Client: The target is a DUF3055 domain-containing protein from Alicyclobacillaceae, possibly just one domain of it, and the binder is an antibody Fv.

Target: MQDDALMYEELESTETRYVGYIGEKDRLDFVITRTAHFYGKKLVACLQTRRIAILDANEAEDPELLVELFDIDTHEAYSLANFLSGRLSV

Starting Fv: VH: QVQLVQSGGEVKKPGASVKVSCKASGYTYNTFDASWVRQAPGQGLEWMGWILPVLRDIKYAQKVQGRVSMTIDTHTSTANMELRSLRSDDTAVYYCAKVSVAFVGIQLLVVMNVWGQGTTVTVSS VL: DVVMTQSPLSLPVTLGQPASISCRSSQSVVYLGVNIFFSWFQQRPGQSPRRLIYKGSERASGVPDRFSGSGSGTDFTLKISRVEAEDVGVYYCMQTLYLPITFGGGTKVEIK

Computed backbone of the complex, before any changes:
Amino acid sequence: MQDDALMYEELESTETRYVGYIGEKDRLDFVITRTAHFYGKKLVACLQTRRIAILDANEAEDPELLVELFDIDTHEAYSLANFLSGRLSV
Amino acid sequence: QVQLVQSGGEVKKPGASVKVSCKASGYTYNTFDASWVRQAPGQGLEWMGWILPVLRDIKYAQKVQGRVSMTIDTHTSTANMELRSLRSDDTAVYYCAKVSVAFVGIQLLVVMNVWGQGTTVTVSS
Amino acid sequence: DVVMTQSPLSLPVTLGQPASISCRSSQSVVYLGVNIFFSWFQQRPGQSPRRLIYKGSERASGVPDRFSGSGSGTDFTLKISRVEAEDVGVYYCMQTLYLPITFGGGTKVEIK
């Protein structure tokens, strides 16, 4: 008898970066997981705001999208966009 | 900048099918999340559904359920929407929109901030 | 389905004068008290929709500051402080909290 609650299970060895970012006023901590499951996008969690996005470098270049997805201050988003875009490209 | 370029306009007879394509240009990833919205002449916007490959989620609006199929071709980074059994009231401009996603707790947040140019589909008897 | 009701349906305005558009949803589009799933779109003649306002009041990138949004819960307002010729078009509200995603019926802004 199989477990009826299991939809799928896949194992993956992956790289996860834990990144502390010191903005103009506040710290932001990101967890960035590289995975084959997201078609080249990465799983990006902002620990302070508890927002989890599936994000690529093109999206990260848009500061206003970062404000909306991660619920962060607008002025923090412009410098964050440059920083995060670079981390999502590697 | 990412741009969505849609296929050209089409004239169809009732009962036929139409397939509208939406290609992501200036985008190096092989897939994207897409939402489809249509607009009948002189009318407002009507959401048709979405395909979110990353979350393995496809949703169709009830009004088109059973007649619509949405797919992504990962070789060409192209979203496709097929509408079958066309009626005259399916005459509309069909838009694709690129979706960006996040979670707010368990609630999905979708952002439709990049739109294609629209594809006019005319269904005439 | 969440019904989005806009008023007015047609809004003729003199250049340089203010314009105000309201949208009422049939149920709250605010999640967990503070997360507003409400946007305003502009559609100029012959063009695709363009997002103006998200989260009820935040201007999208490249949107002039003469546009402002306000409201929460079920009642939302879009204001244009001084209408310019390029503001002609149809304005739509949209909610994304509940499926199906629904839009208002539109408000046509035109110069008289």

Where does the antibody sit?

Consultant: It covers a strand running from R50 to I54, an acidic, largely helical stretch from D56 to D71, and a loop from H37 to K41. Antibody residues carry HC or LC for the heavy or light chain, while unprefixed residues are the target's. Numbering is sequential along each chain. Every structure here, and every rise, fall or lack of change in binding, is computed rather than measured.

Client: With the starting Fv as the template, the best design so far, what does LC N35F do?

Consultant: Computed binding goes down. LC N35, in CDR-L1, hydrogen-bonds to the target's R51. Phenylalanine rests against that arginine but cannot supply the bond, so a polar partner appears to suit it better.

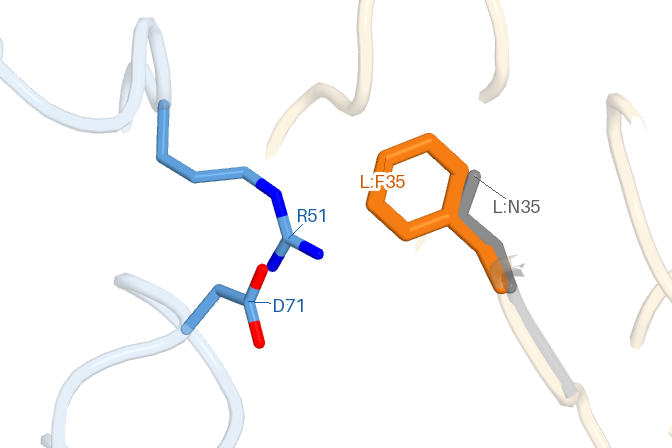
LC N35F near target R51 and D71, with the old side chain gray, the new one orange and target residues blue. Throughout, dashed lines are the polar contacts of just the one model drawn; the text follows the consensus of the predictions, so the two can differ.

Client: What about HC N113D?

Consultant: Computed binding goes down sharply. This CDR-H3 asparagine only grazes D62 and L65. The design has no reliable pose, so its contacts are unknown, but a new negative charge beside D62 and the acidic helix could well be repelled.

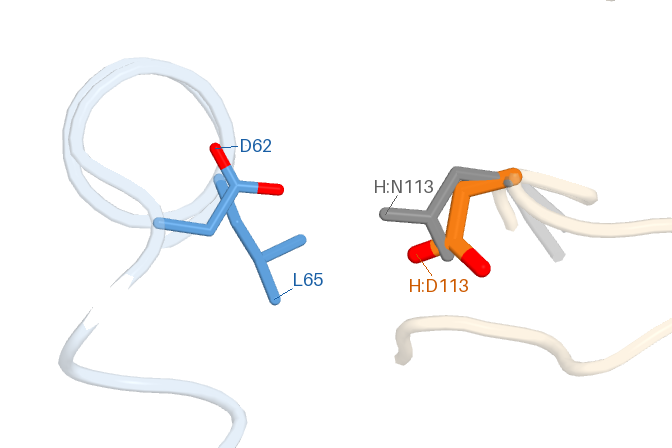
HC N113D laid onto the template's pose, with target D62 and L65.

Client: How do HC Y27H and HC L109N fare together?

Consultant: They bring computed binding down. In CDR-H1, HC Y27 hydrogen-bonds to D56 and lies against D56 and N58, whereas histidine just brushes N58. HC Y29 also loses its hold on G40, D56 and A57. In CDR-H3, HC L109N trades nonpolar contact with L69 for a hydrogen bond to the E68 backbone. This design alone cannot say which mutation is costly.

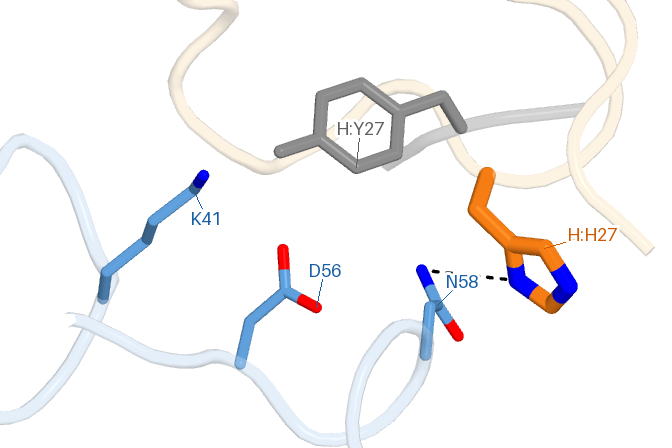
HC Y27H with target K41, D56 and N58.

Client: And HC T31K with LC Y54L?

Consultant: Computed binding stays about level. HC K31 in CDR-H1 touches Y39, as threonine does. The leucine at LC 54, a framework position, extends the tyrosine's contact with E68 to E64 and V67, and LC K55 reaches V67 and the I72 backbone. Broader contact brings no net benefit, so the template stays.

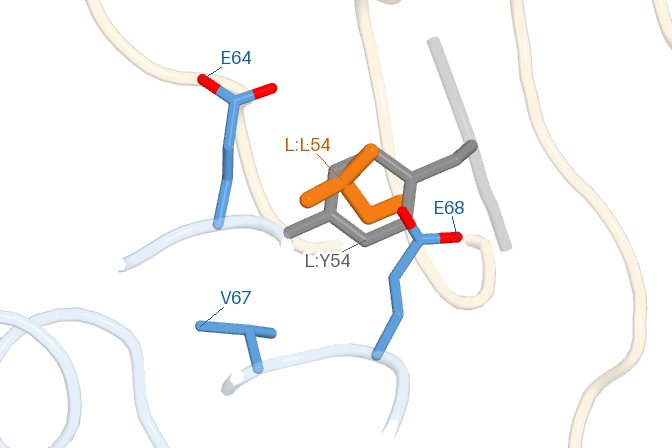
LC Y54L with target E64, V67 and E68.

Client: What happens with HC V101I?

Consultant: Computed binding goes up, and this becomes the template. The CDR-H3 valine sits against I54. With isoleucine, the two residues form a backbone-to-backbone hydrogen bond, alongside the one between HC F103 and I52. A slightly larger branched side chain may seat the loop better along the target strand. HC D33 also gains a salt bridge with K41, while HC L55 loses contact with I54.

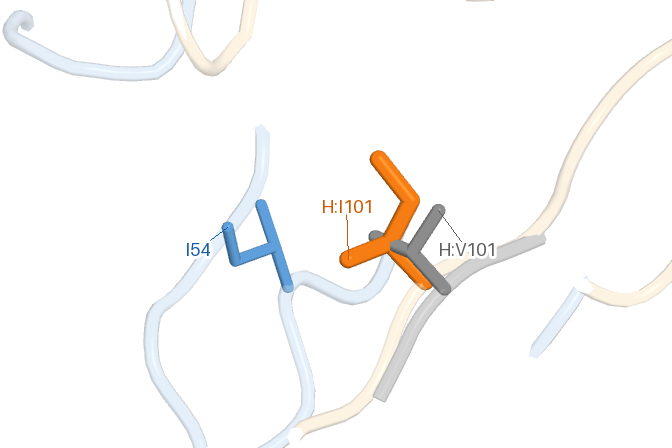
HC V101I with target I54.

Client: Suppose we add HC F103Y and HC G105D.

Consultant: There is no real change in computed binding, and neither is kept. HC 103 bonds to I52 through its backbone, which either aromatic residue can do. Further along CDR-H3, aspartate is as marginal a neighbour of R50 as glycine, with no salt bridge forming. The bridge from HC D33 to K41 disappears.

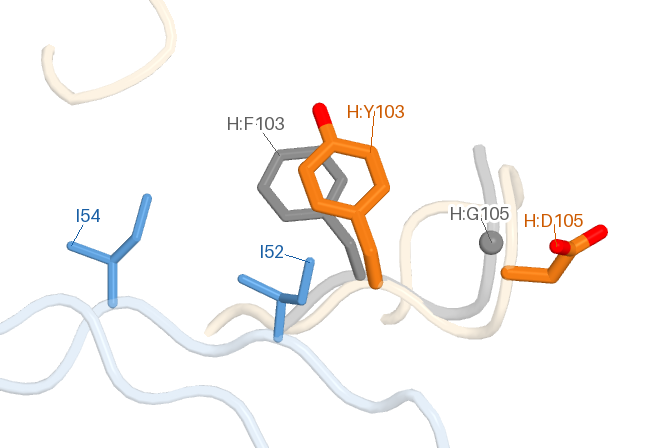
HC F103Y and HC G105D, with target I52 and I54.

Client: What does HC T31V do?

Consultant: Up goes computed binding, so the valine joins the template. Both residues lie against Y39 and are nearly the same shape, but valine has a methyl where threonine has a hydroxyl. A compact, wholly nonpolar surface probably suits the tyrosine ring better.

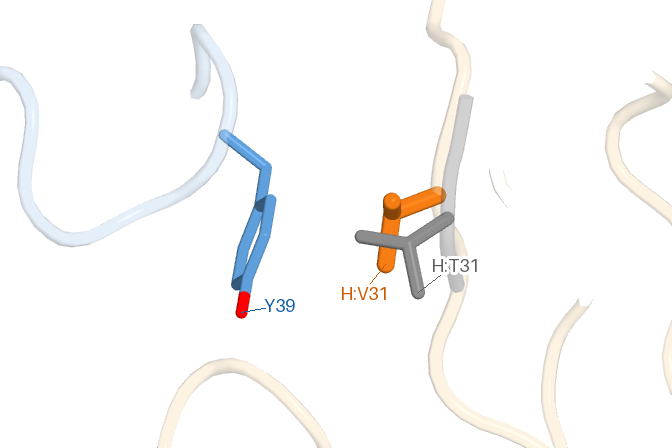
HC T31V with target Y39.

Client: And HC L109A?

Consultant: Computed binding goes down. Leucine reaches L69, while alanine falls short and only skims R51. Losing that hydrophobic contact is the likely cost. The earlier asparagine also gives it up, although that design carries a second mutation.

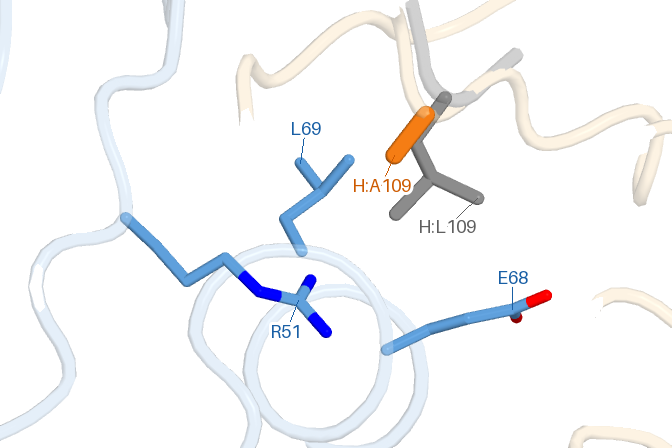
HC L109A with target R51, E68 and L69.

Client: How about HC D33N with LC S61P?

Consultant: The pair leaves computed binding much the same. HC D33 in CDR-H1 is only fleetingly near K41 in this template, and asparagine has no lasting contact. In CDR-L2, proline lacks an amide hydrogen, and the backbone bond from LC S61 to E64 gives way to simple contact. HC K98 gains a salt bridge with D56, but HC I101 loses its backbone bond to I54. The gains and losses may cancel, and the template stands.

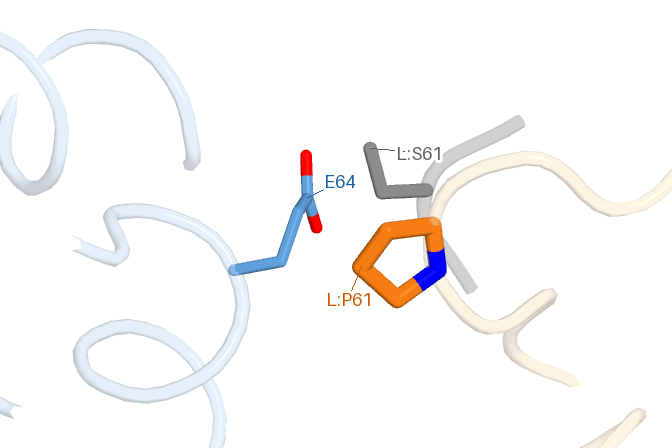
LC S61P with target E64.

Client: What of HC P53K with HC F103Y?

Consultant: Computed binding goes up, and both enter the template. Their own contacts hardly change: HC 53 in CDR-H2 still lies against Y39, and HC 103 still bonds to the I52 backbone. Elsewhere, HC R56 gains a hydrogen bond to the H37 backbone, HC L55 returns to I54, and HC T28 bonds to N58 as HC V2 leaves it. Removing proline may let CDR-H2 settle better, but neither mutation is tested alone, so the credit belongs to the pair.

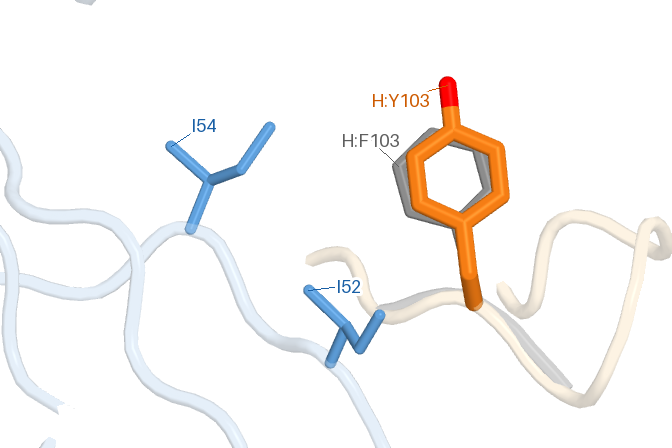
HC F103Y with target I52 and I54.

Client: What follows from HC G105A?

Consultant: A drop in computed binding. Neither residue touches the target consistently, so the contacts do not explain it. Nor is glycine clearly essential, since the earlier design pairing aspartate here with HC F103Y holds level.

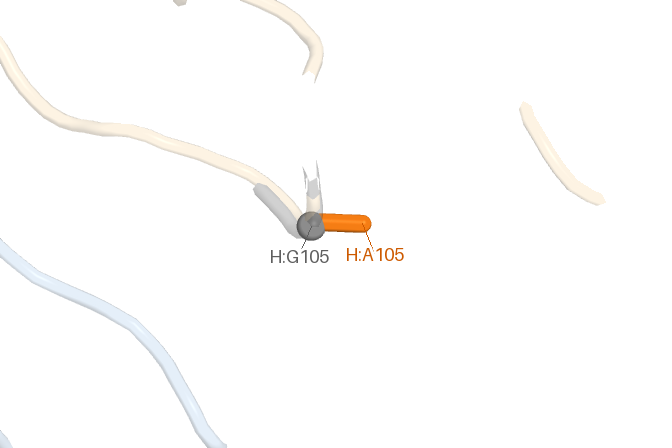
HC G105A, with no target residue close enough to draw.

Client: And HC V54M?

Consultant: Computed binding holds steady. This CDR-H2 valine nestles against F38 and I54, and the longer methionine reaches Y39 and K41 as well. LC Y54 gains a bond to the E64 backbone, while HC R56 loses its bond to the H37 backbone. Either hydrophobic residue seems to serve, and valine stays.

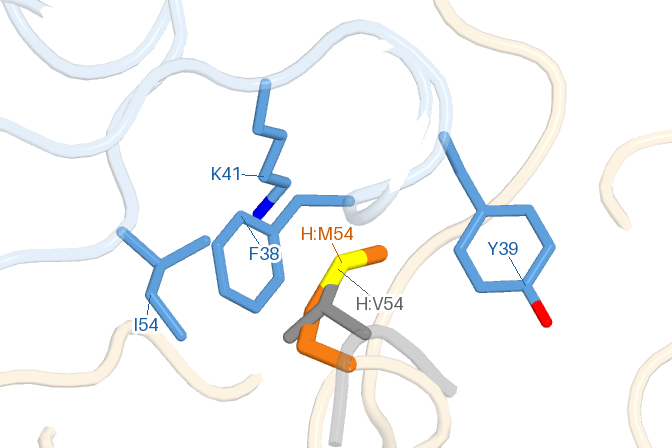
HC V54M with target F38, Y39, K41 and I54.

Client: How does the design with HC R56Y and HC S100L come out?

Consultant: Its computed binding goes down. HC R56 in CDR-H2 hydrogen-bonds to H37, including its backbone, and leans on Y39, whereas tyrosine merely rests against Y8 and H37. In CDR-H3, leucine keeps the serine's contacts with L65 and L69 but cannot hydrogen-bond to E59. HC L55, HC L109 and HC V111 also lose hydrophobic contacts. Lost bonds and crowding are both plausible causes, and the two mutations cannot be separated.

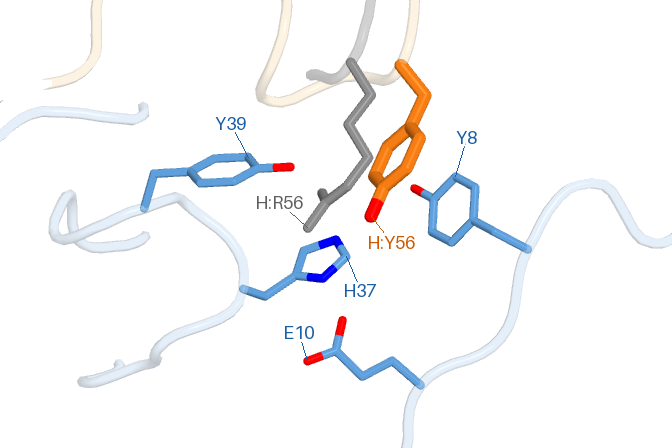
HC R56Y with target Y8, E10, H37 and Y39.

Client: What about HC Y27R?

Consultant: Computed binding barely moves, and the template is unchanged. Arginine gives up the tyrosine's contacts with D56 and N58 and finds no stable partner, while HC L55 slips off I54. The tyrosine seems less important than its contacts suggest. That points tentatively to HC L109N as the problem in the design with HC Y27H.

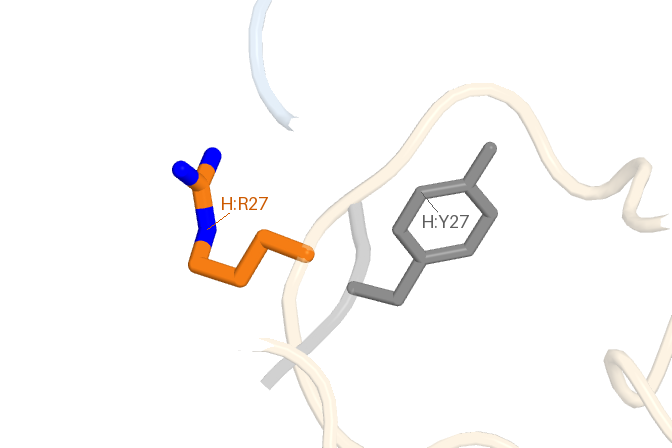
HC Y27R with the template laid onto the new pose and no target residue close enough to draw.

Client: And HC N113K with LC Y54R?

Consultant: Together they leave computed binding essentially unchanged. Lysine turns a glancing contact into salt bridges with D62 and E64, which fits the idea that this acidic patch disfavors aspartate. However, LC R54 keeps only E68 of the tyrosine's partners, losing E64 and V67. LC K55 also ends up near the like-charged target R51, and HC L109 leaves L69. Any benefit from the bridges may be offset, and neither mutation is kept.

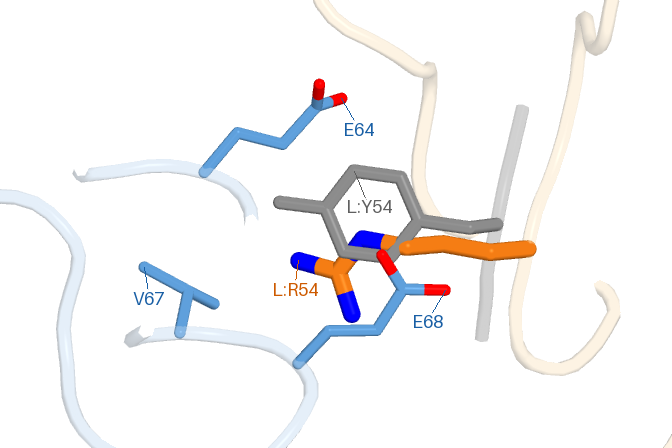
LC Y54R with target E64, V67 and E68.

Client: What does HC F32D do?

Consultant: It sends computed binding down. This CDR-H1 phenylalanine has no regular target contact. Aspartate touches K41 but also lies near the negative D56. Although HC D33 gains a bridge to K41, HC Y27 loses D56 and HC T28 loses its bond to N58. Repulsion may be responsible, or the ring may be needed to support the loop.

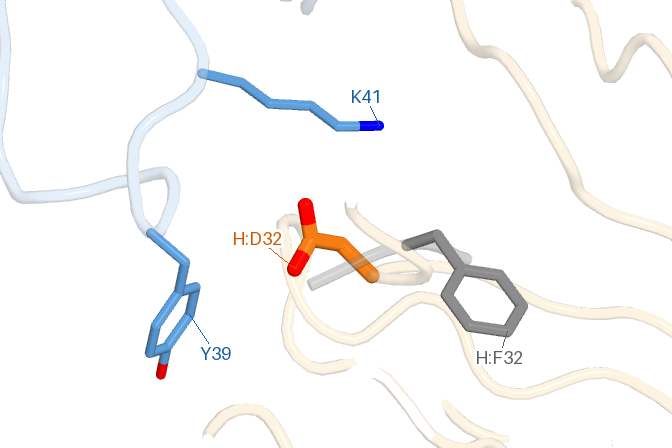
HC F32D with target Y39 and K41.

Client: And HC K53L?

Consultant: Computed binding is about the same, so lysine stays. Leucine lies against Y39 just as lysine does, and HC Y27 picks up a hydrogen bond to K41. The positive charge seems unnecessary, with the hydrocarbon part of either side chain probably providing the contact.

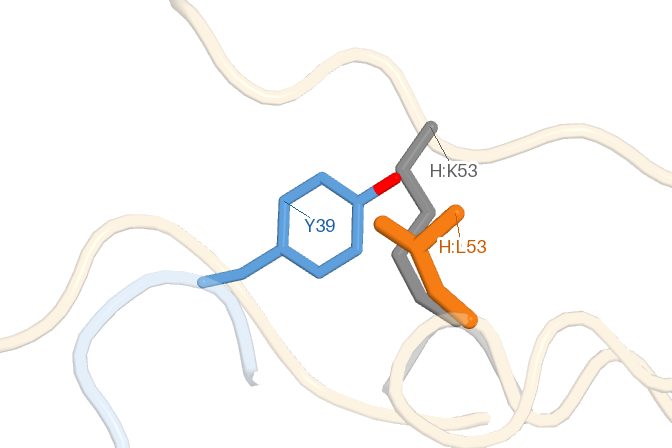
HC K53L with target Y39.

Client: Which design is best overall?

Consultant: The one carrying HC T31V, HC P53K, HC V101I and HC F103Y. Its computed binding is far above that of the start and its interface is confidently predicted, though whether it really binds is unknown.

Final Fv: VH: QVQLVQSGGEVKKPGASVKVSCKASGYTYNVFDASWVRQAPGQGLEWMGWILKVLRDIKYAQKVQGRVSMTIDTHTSTANMELRSLRSDDTAVYYCAKVSIAYVGIQLLVVMNVWGQGTTVTVSS VL: DVVMTQSPLSLPVTLGQPASISCRSSQSVVYLGVNIFFSWFQQRPGQSPRRLIYKGSERASGVPDRFSGSGSGTDFTLKISRVEAEDVGVYYCMQTLYLPITFGGGTKVEIK

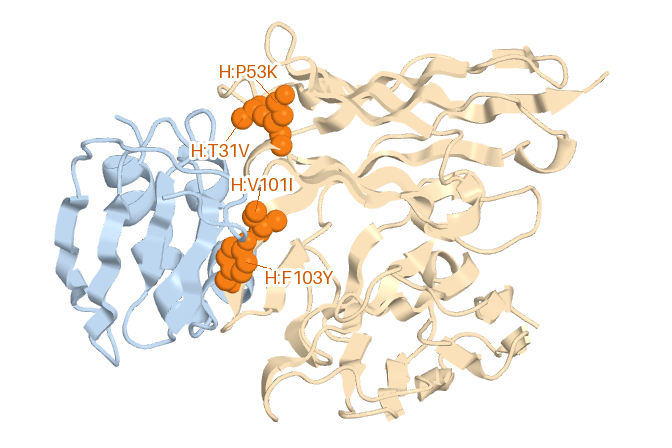
The final complex, with the target pale blue, the antibody pale orange and side chains that differ from the start as orange spheres.

Client: So what does this target want from a binder?

Consultant: The predictions favor a CDR-H3 that pairs backbone to backbone with the target strand at I52 and I54, with isoleucine at HC 101 and an aromatic residue at HC 103. They favor hydrophobic cover nearby: leucine at HC 109 for L69, valine at HC 31 for Y39, and valine or methionine at HC 54 for F38 and I54. Lysine or leucine serves at HC 53.

Around that core, they favor keeping the hydrogen bond from LC N35 to the target's R51 and, on evidence from a paired design, those from HC R56 to H37 and HC S100 to E59. HC K98, LC R51 and LC K55 meet the target's acidic residues with salt bridges, though none is tested by mutation.

They disfavor aspartate at HC 113 above all, and also aspartate at HC 32, alanine at HC 109 or HC 105, and phenylalanine at LC 35. Extra contacts alone do not reliably raise predicted binding.